Shaping a minibinder against a Legionella STAS-like protein

A phenylalanine sits beside a lysine on a helix of our target, a STAS-like domain-containing protein from Legionella, offering a binder an aromatic ring next to a positive charge.

Target sequence: MTSFKINLKDMIASEPSRASAVNIRKEILNLLKVYDTVQLDLKNVNFTPSVADEIIGVLATELGAVIFKQKIHLINVSESQKALMSHVVARRLINSEKSFHKL

Starting minibinder, 76 residues: MESIEEIEEEAEELAREILRETRELIRESGVSENDKELLIEIVRFKAFIYFGDDSPRSRPLYRLFLRKFIRLLKED

In silico complex, binder last:
């Protein structure tokens, strides 16, 4: 069983943007091709709603609950980060239901 | 010393609050409130985000939260 730790502050440090958030998500997915789990260290990370959605929201809905819980380990998470991540995941799941129900 | 009763009370409060909050969010979005599978999936992710760090406090809180949530869902 292998694990890789990402200091998310270091990956976001210079310039948080939608494009950088997408790249971070892709890096996490690439690491999961090599490692069994990825630890995301959220210490001192200031999420905007759009960045939280691009990293956590999309990642959670693409992997699904079982795989996300198994492979993504969140550490050093503040209460405000928990609330924001919870909100963006909920929004994505509701929107996915709307799209599916539409057709 | 933090007691299991205090953790159980917190689990009850969180289960009621999160269930109410999630139902409101679903209602506001125009999706059917009768979609229990969507409700359960959202609450499962919320619980993991809130309590999934596997700390000594979060572990019993997570277990008790899920039991309280299932009971509340059954009562509706």
């Amino acid at each position: 069983m292998t694990s890789f730790k990402i200091n998310l502050k270091d990956m976001i440090a210079s310039e948080p943007s939608r494009a950088s958030a997408v790249n971070i998500r892709k890096e996490i997915l690439n690491l999961l091709k090599v490692y069994d789990t990825v630890q995301l260290d959220l210490k001192n990370v200031n999420f905007t709603p759009s960045v939280a959605d691009e990293i956590i929201g999309v990642l959670a809905t693409e992997l699904g609950a079982v795989i996300f819980k198994q492979k993504i380990h969140l550490i050093n998470v503040s209460e405000s980060q928990k609330a924001l991540m919870s909100h963006v995941v909920a929004r994505r799941l509701i929107n996915s239901e709307k799209s599916f129900h539409k057709l | 010393m933090e007691s299991i009763e205090e953790i159980e009370e917190e689990a009850e409060e969180l289960a009621r609050e999160i269930l109410r909050e999630t139902r409101e969010l679903i209602r506001e979005s125009g999706v059917s409130e009768n979609d229990k599978e969507l409700l359960i999936e959202i609450v499962r992710f919320k619980a993991f985000i809130y309590f999934g760090d596997d700390s000594p406090r979060s572990r019993p809180l997570y277990r008790l939260f899920l039991r309280k949530f299932i009971r509340l869902l059954k009562e509706d």

That pair is target F68 and K69. The binder's second helix lies against both and along the target helix carrying K82 to K98, while its first helix touches target I94 and K98. All structures and binding changes here are computed predictions, not laboratory observations. Each candidate modifies the working design, the best one so far.

Candidate 1. Problem: Suppose E41W/I42M/F45W were present. Would the design become a poorer binder? Solution: Yes, a far poorer one is predicted, with no reliable pose. Binder F45 originally nestles among target A60, G64, A65, F68, V89 and L93, and binder E41 and I42 also touch that leucine. Two tryptophans may overcrowd this patch, though no substitution can be blamed individually.

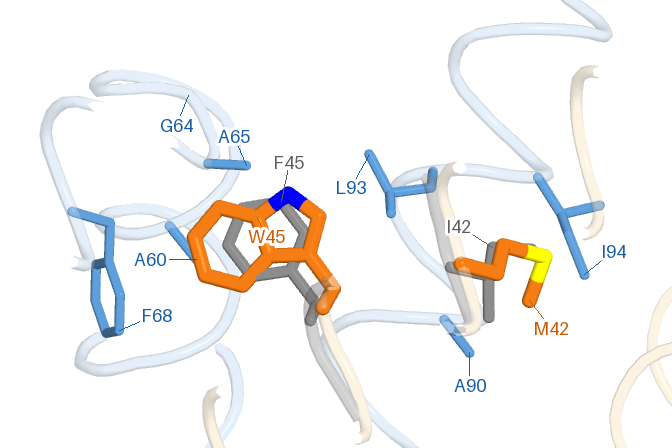
F45W and I42M overlaid on the earlier pose, with old side chains gray, new ones orange, and target residues including F68, L93 and I94 blue. Dashes in these pictures mark polar contacts in a single prediction; only those that persist from model to model count as bonds in the text.

Candidate 2. Problem: If F45M were made, would binding suffer? Solution: No, it is predicted to hold steady. Methionine keeps target A65, F68 and V89, loses A60, G64 and L93, and adds K69. A flexible hydrophobic chain apparently can stand in for the ring, but the working design retains F45.

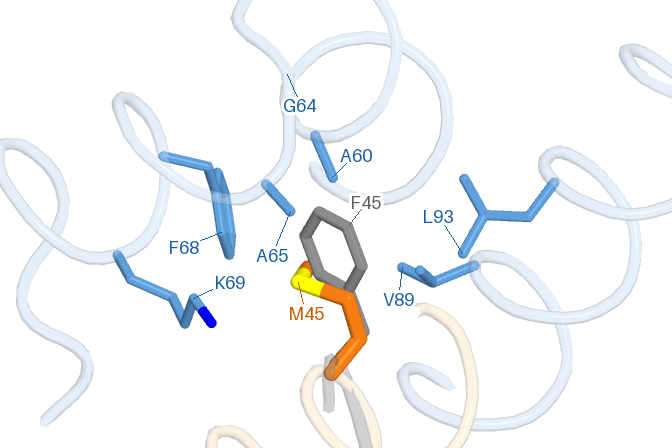
F45M among target A65, F68, K69 and V89.

Candidate 3. Problem: Is the I26A/F48R/Y50R variant a poorer binder than the working design? Solution: Yes, far poorer in the model, which cannot place it confidently. The original residues rest on target I94, F68 with K69, and K82, respectively. Lost packing or repulsion between arginine and lysine could contribute.

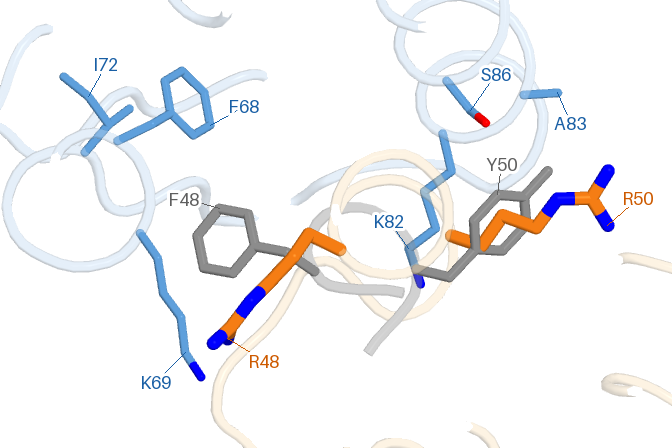
F48R and Y50R overlaid on the earlier pose near target F68, K69 and K82.

Candidate 4. Problem: Suppose D53T were present. Would binding weaken? Solution: Yes, weaker binding is predicted. This binder loop residue only grazes target L74, and threonine grazes I75 too, while binder L38 gains target I94. These contacts do not explain the decline.

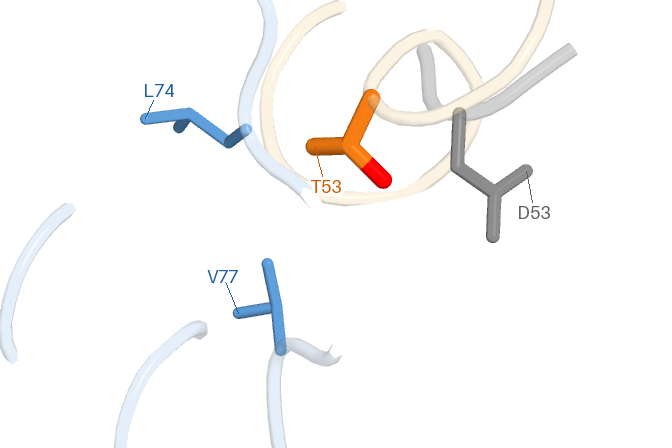
D53T beside target L74 and V77.

Candidate 5. Problem: If E41T were made, would binding suffer? Solution: No, modelled binding holds steady. Both side chains lean on target L93 from the second helix, suggesting that this contact needs no charge. The working design keeps E41.

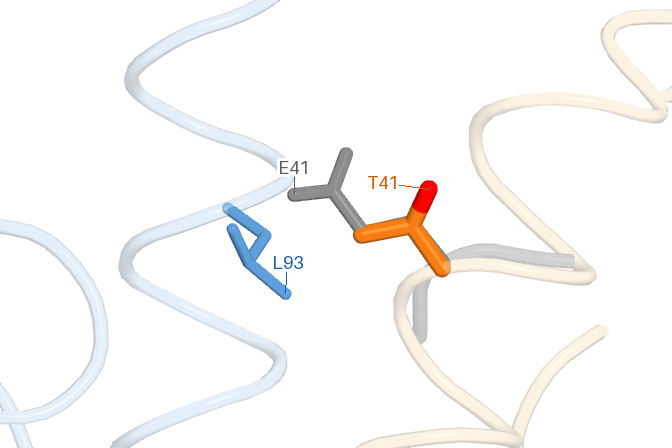
E41T beside target L93.

Candidate 6. Problem: Is the K36R variant a poorer binder than the working design? Solution: No, it is predicted to be equivalent. Neither positive side chain engages the target steadily from this loop. Binder L38 picks up target I94, but the substitution is not retained.

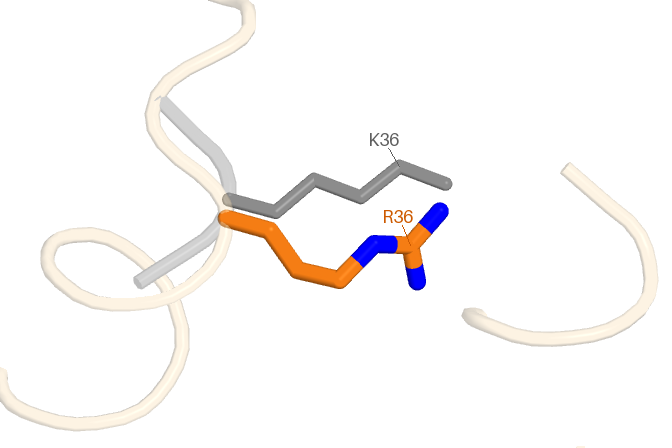
K36R, with no target residue close enough to draw.

Candidate 7. Problem: Suppose I42T/F48M/Y50R were present. Would this make a poorer binder? Solution: No, it is expected to be about as good as before. Binder T42 keeps target A90 and I94 but loses L93, and binder M48 preserves packing against target F68 and K69. Target K82 gains a hydrogen bond from binder R50's backbone and a salt bridge from binder D53. Gains and losses may cancel, and the working design stands.

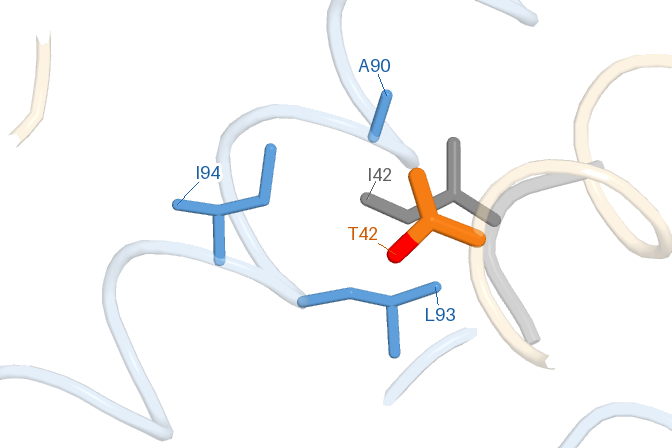
I42T near target A90, L93 and I94.

Candidate 8. Problem: If S29M/E41N/F45H were made, would binding suffer? Solution: Yes, severely, according to the prediction, and no dependable pose emerges. Binder S29 had a backbone hydrogen bond to target K98, and binder E41 touched target L93. Placing polar histidine in the greasy patch around target F68 is one plausible cause.

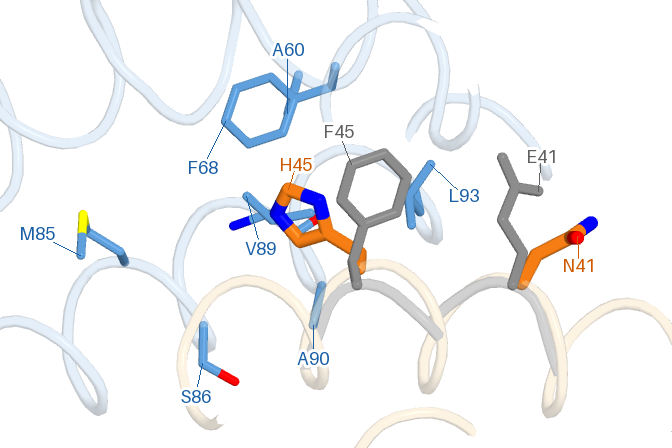
F45H and E41N overlaid on the earlier pose near target F68, V89 and L93.

Candidate 9. Problem: Is S29N/F48E/I49M a poorer binder than the working design? Solution: Yes, it is modelled as poorer. Binder E48 forms a salt bridge with target K69 but leaves F68. Binder N29 trades the bond to target K98 for contact with I94, and binder M49 shifts from target K82 and S86 toward F68. The new charge pair seemingly cannot offset the losses.

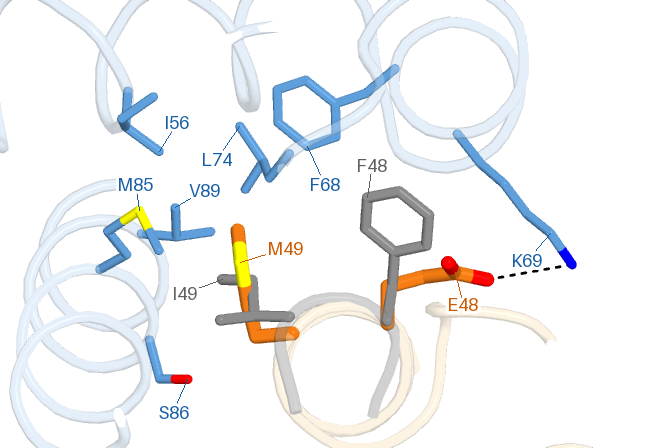
I49M and F48E near target F68, K69 and M85.

Candidate 10. Problem: Suppose F45Q/F48D/Y50L were present. Would binding weaken? Solution: Yes, predicted binding is weaker, and the pose is uncertain. The second helix loses rings that covered target F68, K69 and K82. Polar replacements at binder positions 45 and 48 probably suit that phenylalanine poorly.

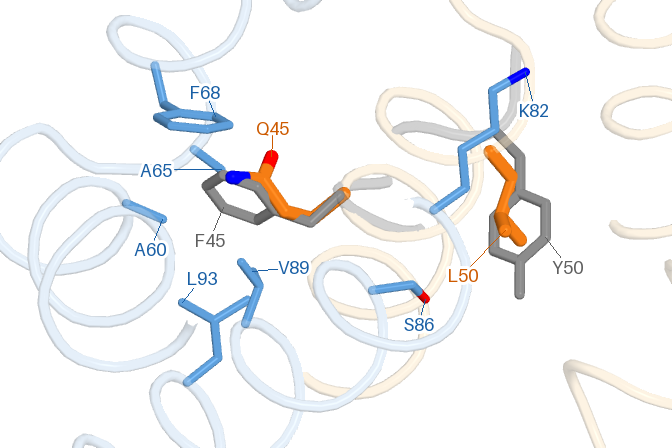
F45Q and Y50L with target F68, K82 and V89.

Candidate 11. Problem: If Y62R were made, would binding suffer? Solution: No, computed binding stays level. This third-helix tyrosine only brushes target K69, and arginine finds no lasting partner. Binder L25 and L38 gain contacts with target R91 and I94, but the working design is unchanged.

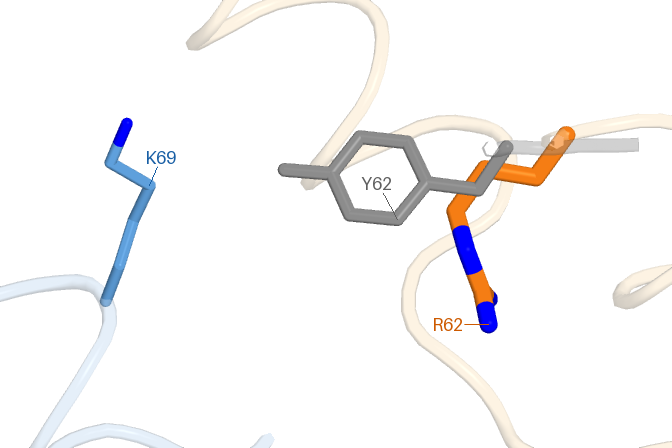
Y62R near target K69.

Candidate 12. Problem: Is the L25Q variant a poorer binder than the working design? Solution: No, it is predicted to be better. On the first helix, leucine lay against target I94, whereas glutamine settles against target H87 and hydrogen bonds to its side chain and backbone. That polar pairing plausibly outweighs the bond lost between binder K46 and target S86. L25Q is carried forward.

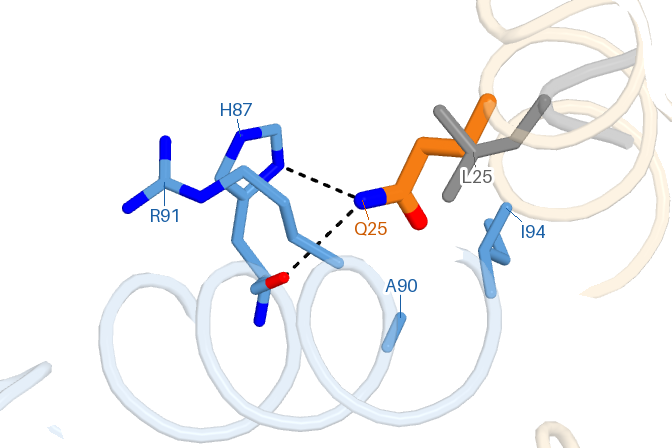
L25Q with target H87, A90, R91 and I94.

Candidate 13. Problem: Suppose V43A/F48Y/Y50R were present. Would this make a poorer binder? Solution: No, the model expects a better one. Binder Y48 preserves packing against target F68 and K69 and adds a hydrogen bond, presumably through its hydroxyl, to the backbone of target I72. Binder R50 keeps only a backbone bond to target K82, and binder A43 makes no steady contact. Elsewhere, binder E41 bonds to target A65's backbone, while binder Q25 loses some contact with target H87. Tyrosine is an appealing explanation, but is not tested alone. All three substitutions are kept.

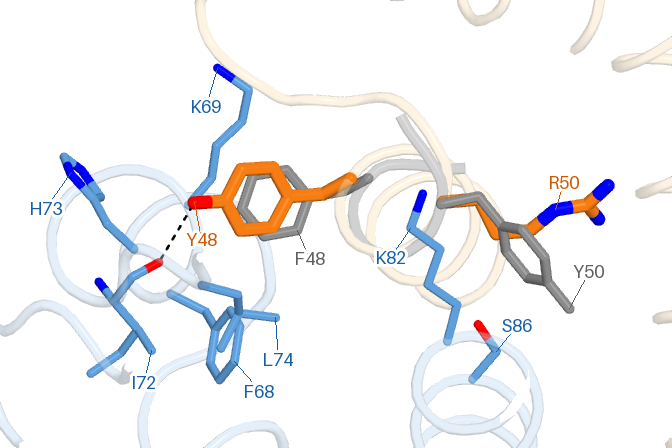
F48Y and Y50R near target F68, K69, I72 and K82.

Candidate 14. Problem: If F45L were made, would binding suffer? Solution: Yes, predicted binding falls sharply. Leucine loses the whole patch around target F68 and merely skims S86. Since methionine was tolerated earlier, hydrophobicity alone seems insufficient: a shorter, branched chain may lack the necessary reach or shape.

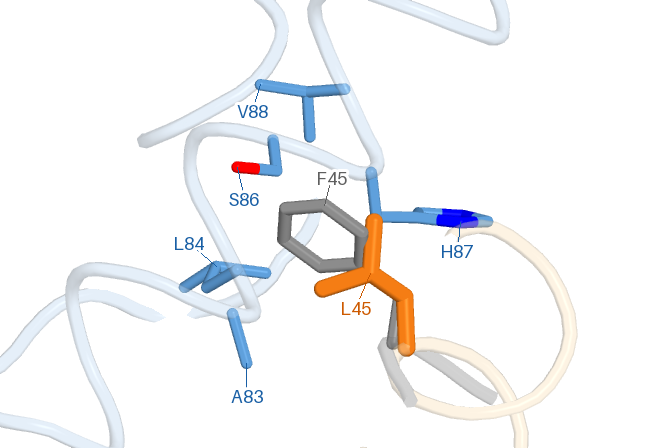
F45L, with the old binder overlaid on the new pose, near target S86 and H87.

Candidate 15. Problem: Is S29L/R44L/I49H a poorer binder than the working design? Solution: Yes, it is predicted to be much poorer, without a trustworthy pose. The original residues met target K98, A65, and K82 with M85, respectively. Histidine may fit badly against that nonpolar methionine, but the effects cannot be separated.

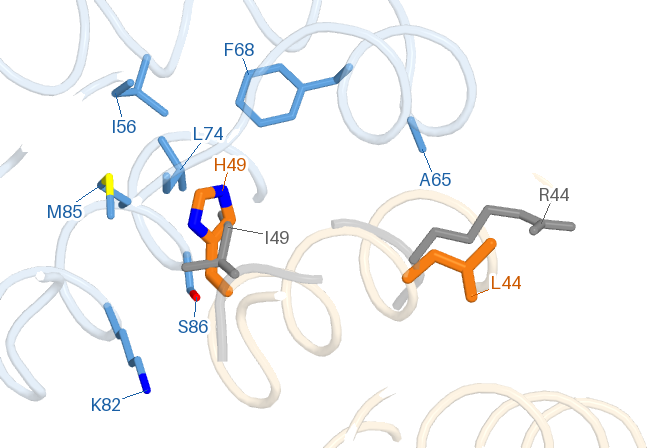
I49H and R44L overlaid on the earlier pose near target A65, K82 and M85.

Candidate 16. Problem: Suppose M1S/S55T/K74E were present. Would binding weaken? Solution: No, it is predicted to improve. None of these positions, two in loops and one in the third helix, touches the target steadily before or after. Binder D53 gains packing and a salt bridge with target K69, so the benefit may be indirect, though its source is unclear. All three substitutions are kept.

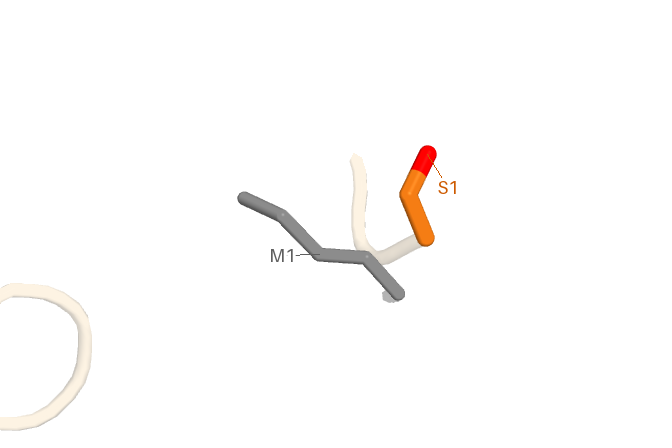
M1S, with no target residue close enough to draw.

The best design combines M1S/L25Q/V43A/F48Y/Y50R/S55T/K74E. It is predicted to bind far better than the start, with a confidently modelled interface.

Final sequence: SESIEEIEEEAEELAREILRETREQIRESGVSENDKELLIEIARFKAYIRFGDDTPRSRPLYRLFLRKFIRLLEED

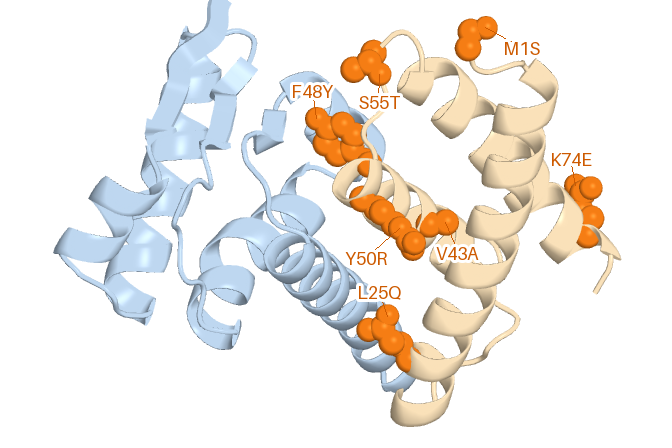
The final complex, with the target pale blue, the binder pale orange, and side chains that differ from the start as orange spheres.

For this target, the predictions favor a hydrophobic face on the binder's second helix. Binder F45 fills the patch around target F68, binder L38 and I42 cover target L93 and I94, and binder I49 meets target M85. Position 45 takes phenylalanine or methionine, and tyrosine at 48 combines packing with bonds to the target backbone. Around that core, they favor polar partners: binder Q25 for target H87, binder D53 for target K69, and binder S29's backbone for target K98.

They argue against leucine at binder position 45 and threonine at 53. Less certainly, because these came with other substitutions, they discourage tryptophan or polar residues at 45, either charge at 48, and histidine at 49.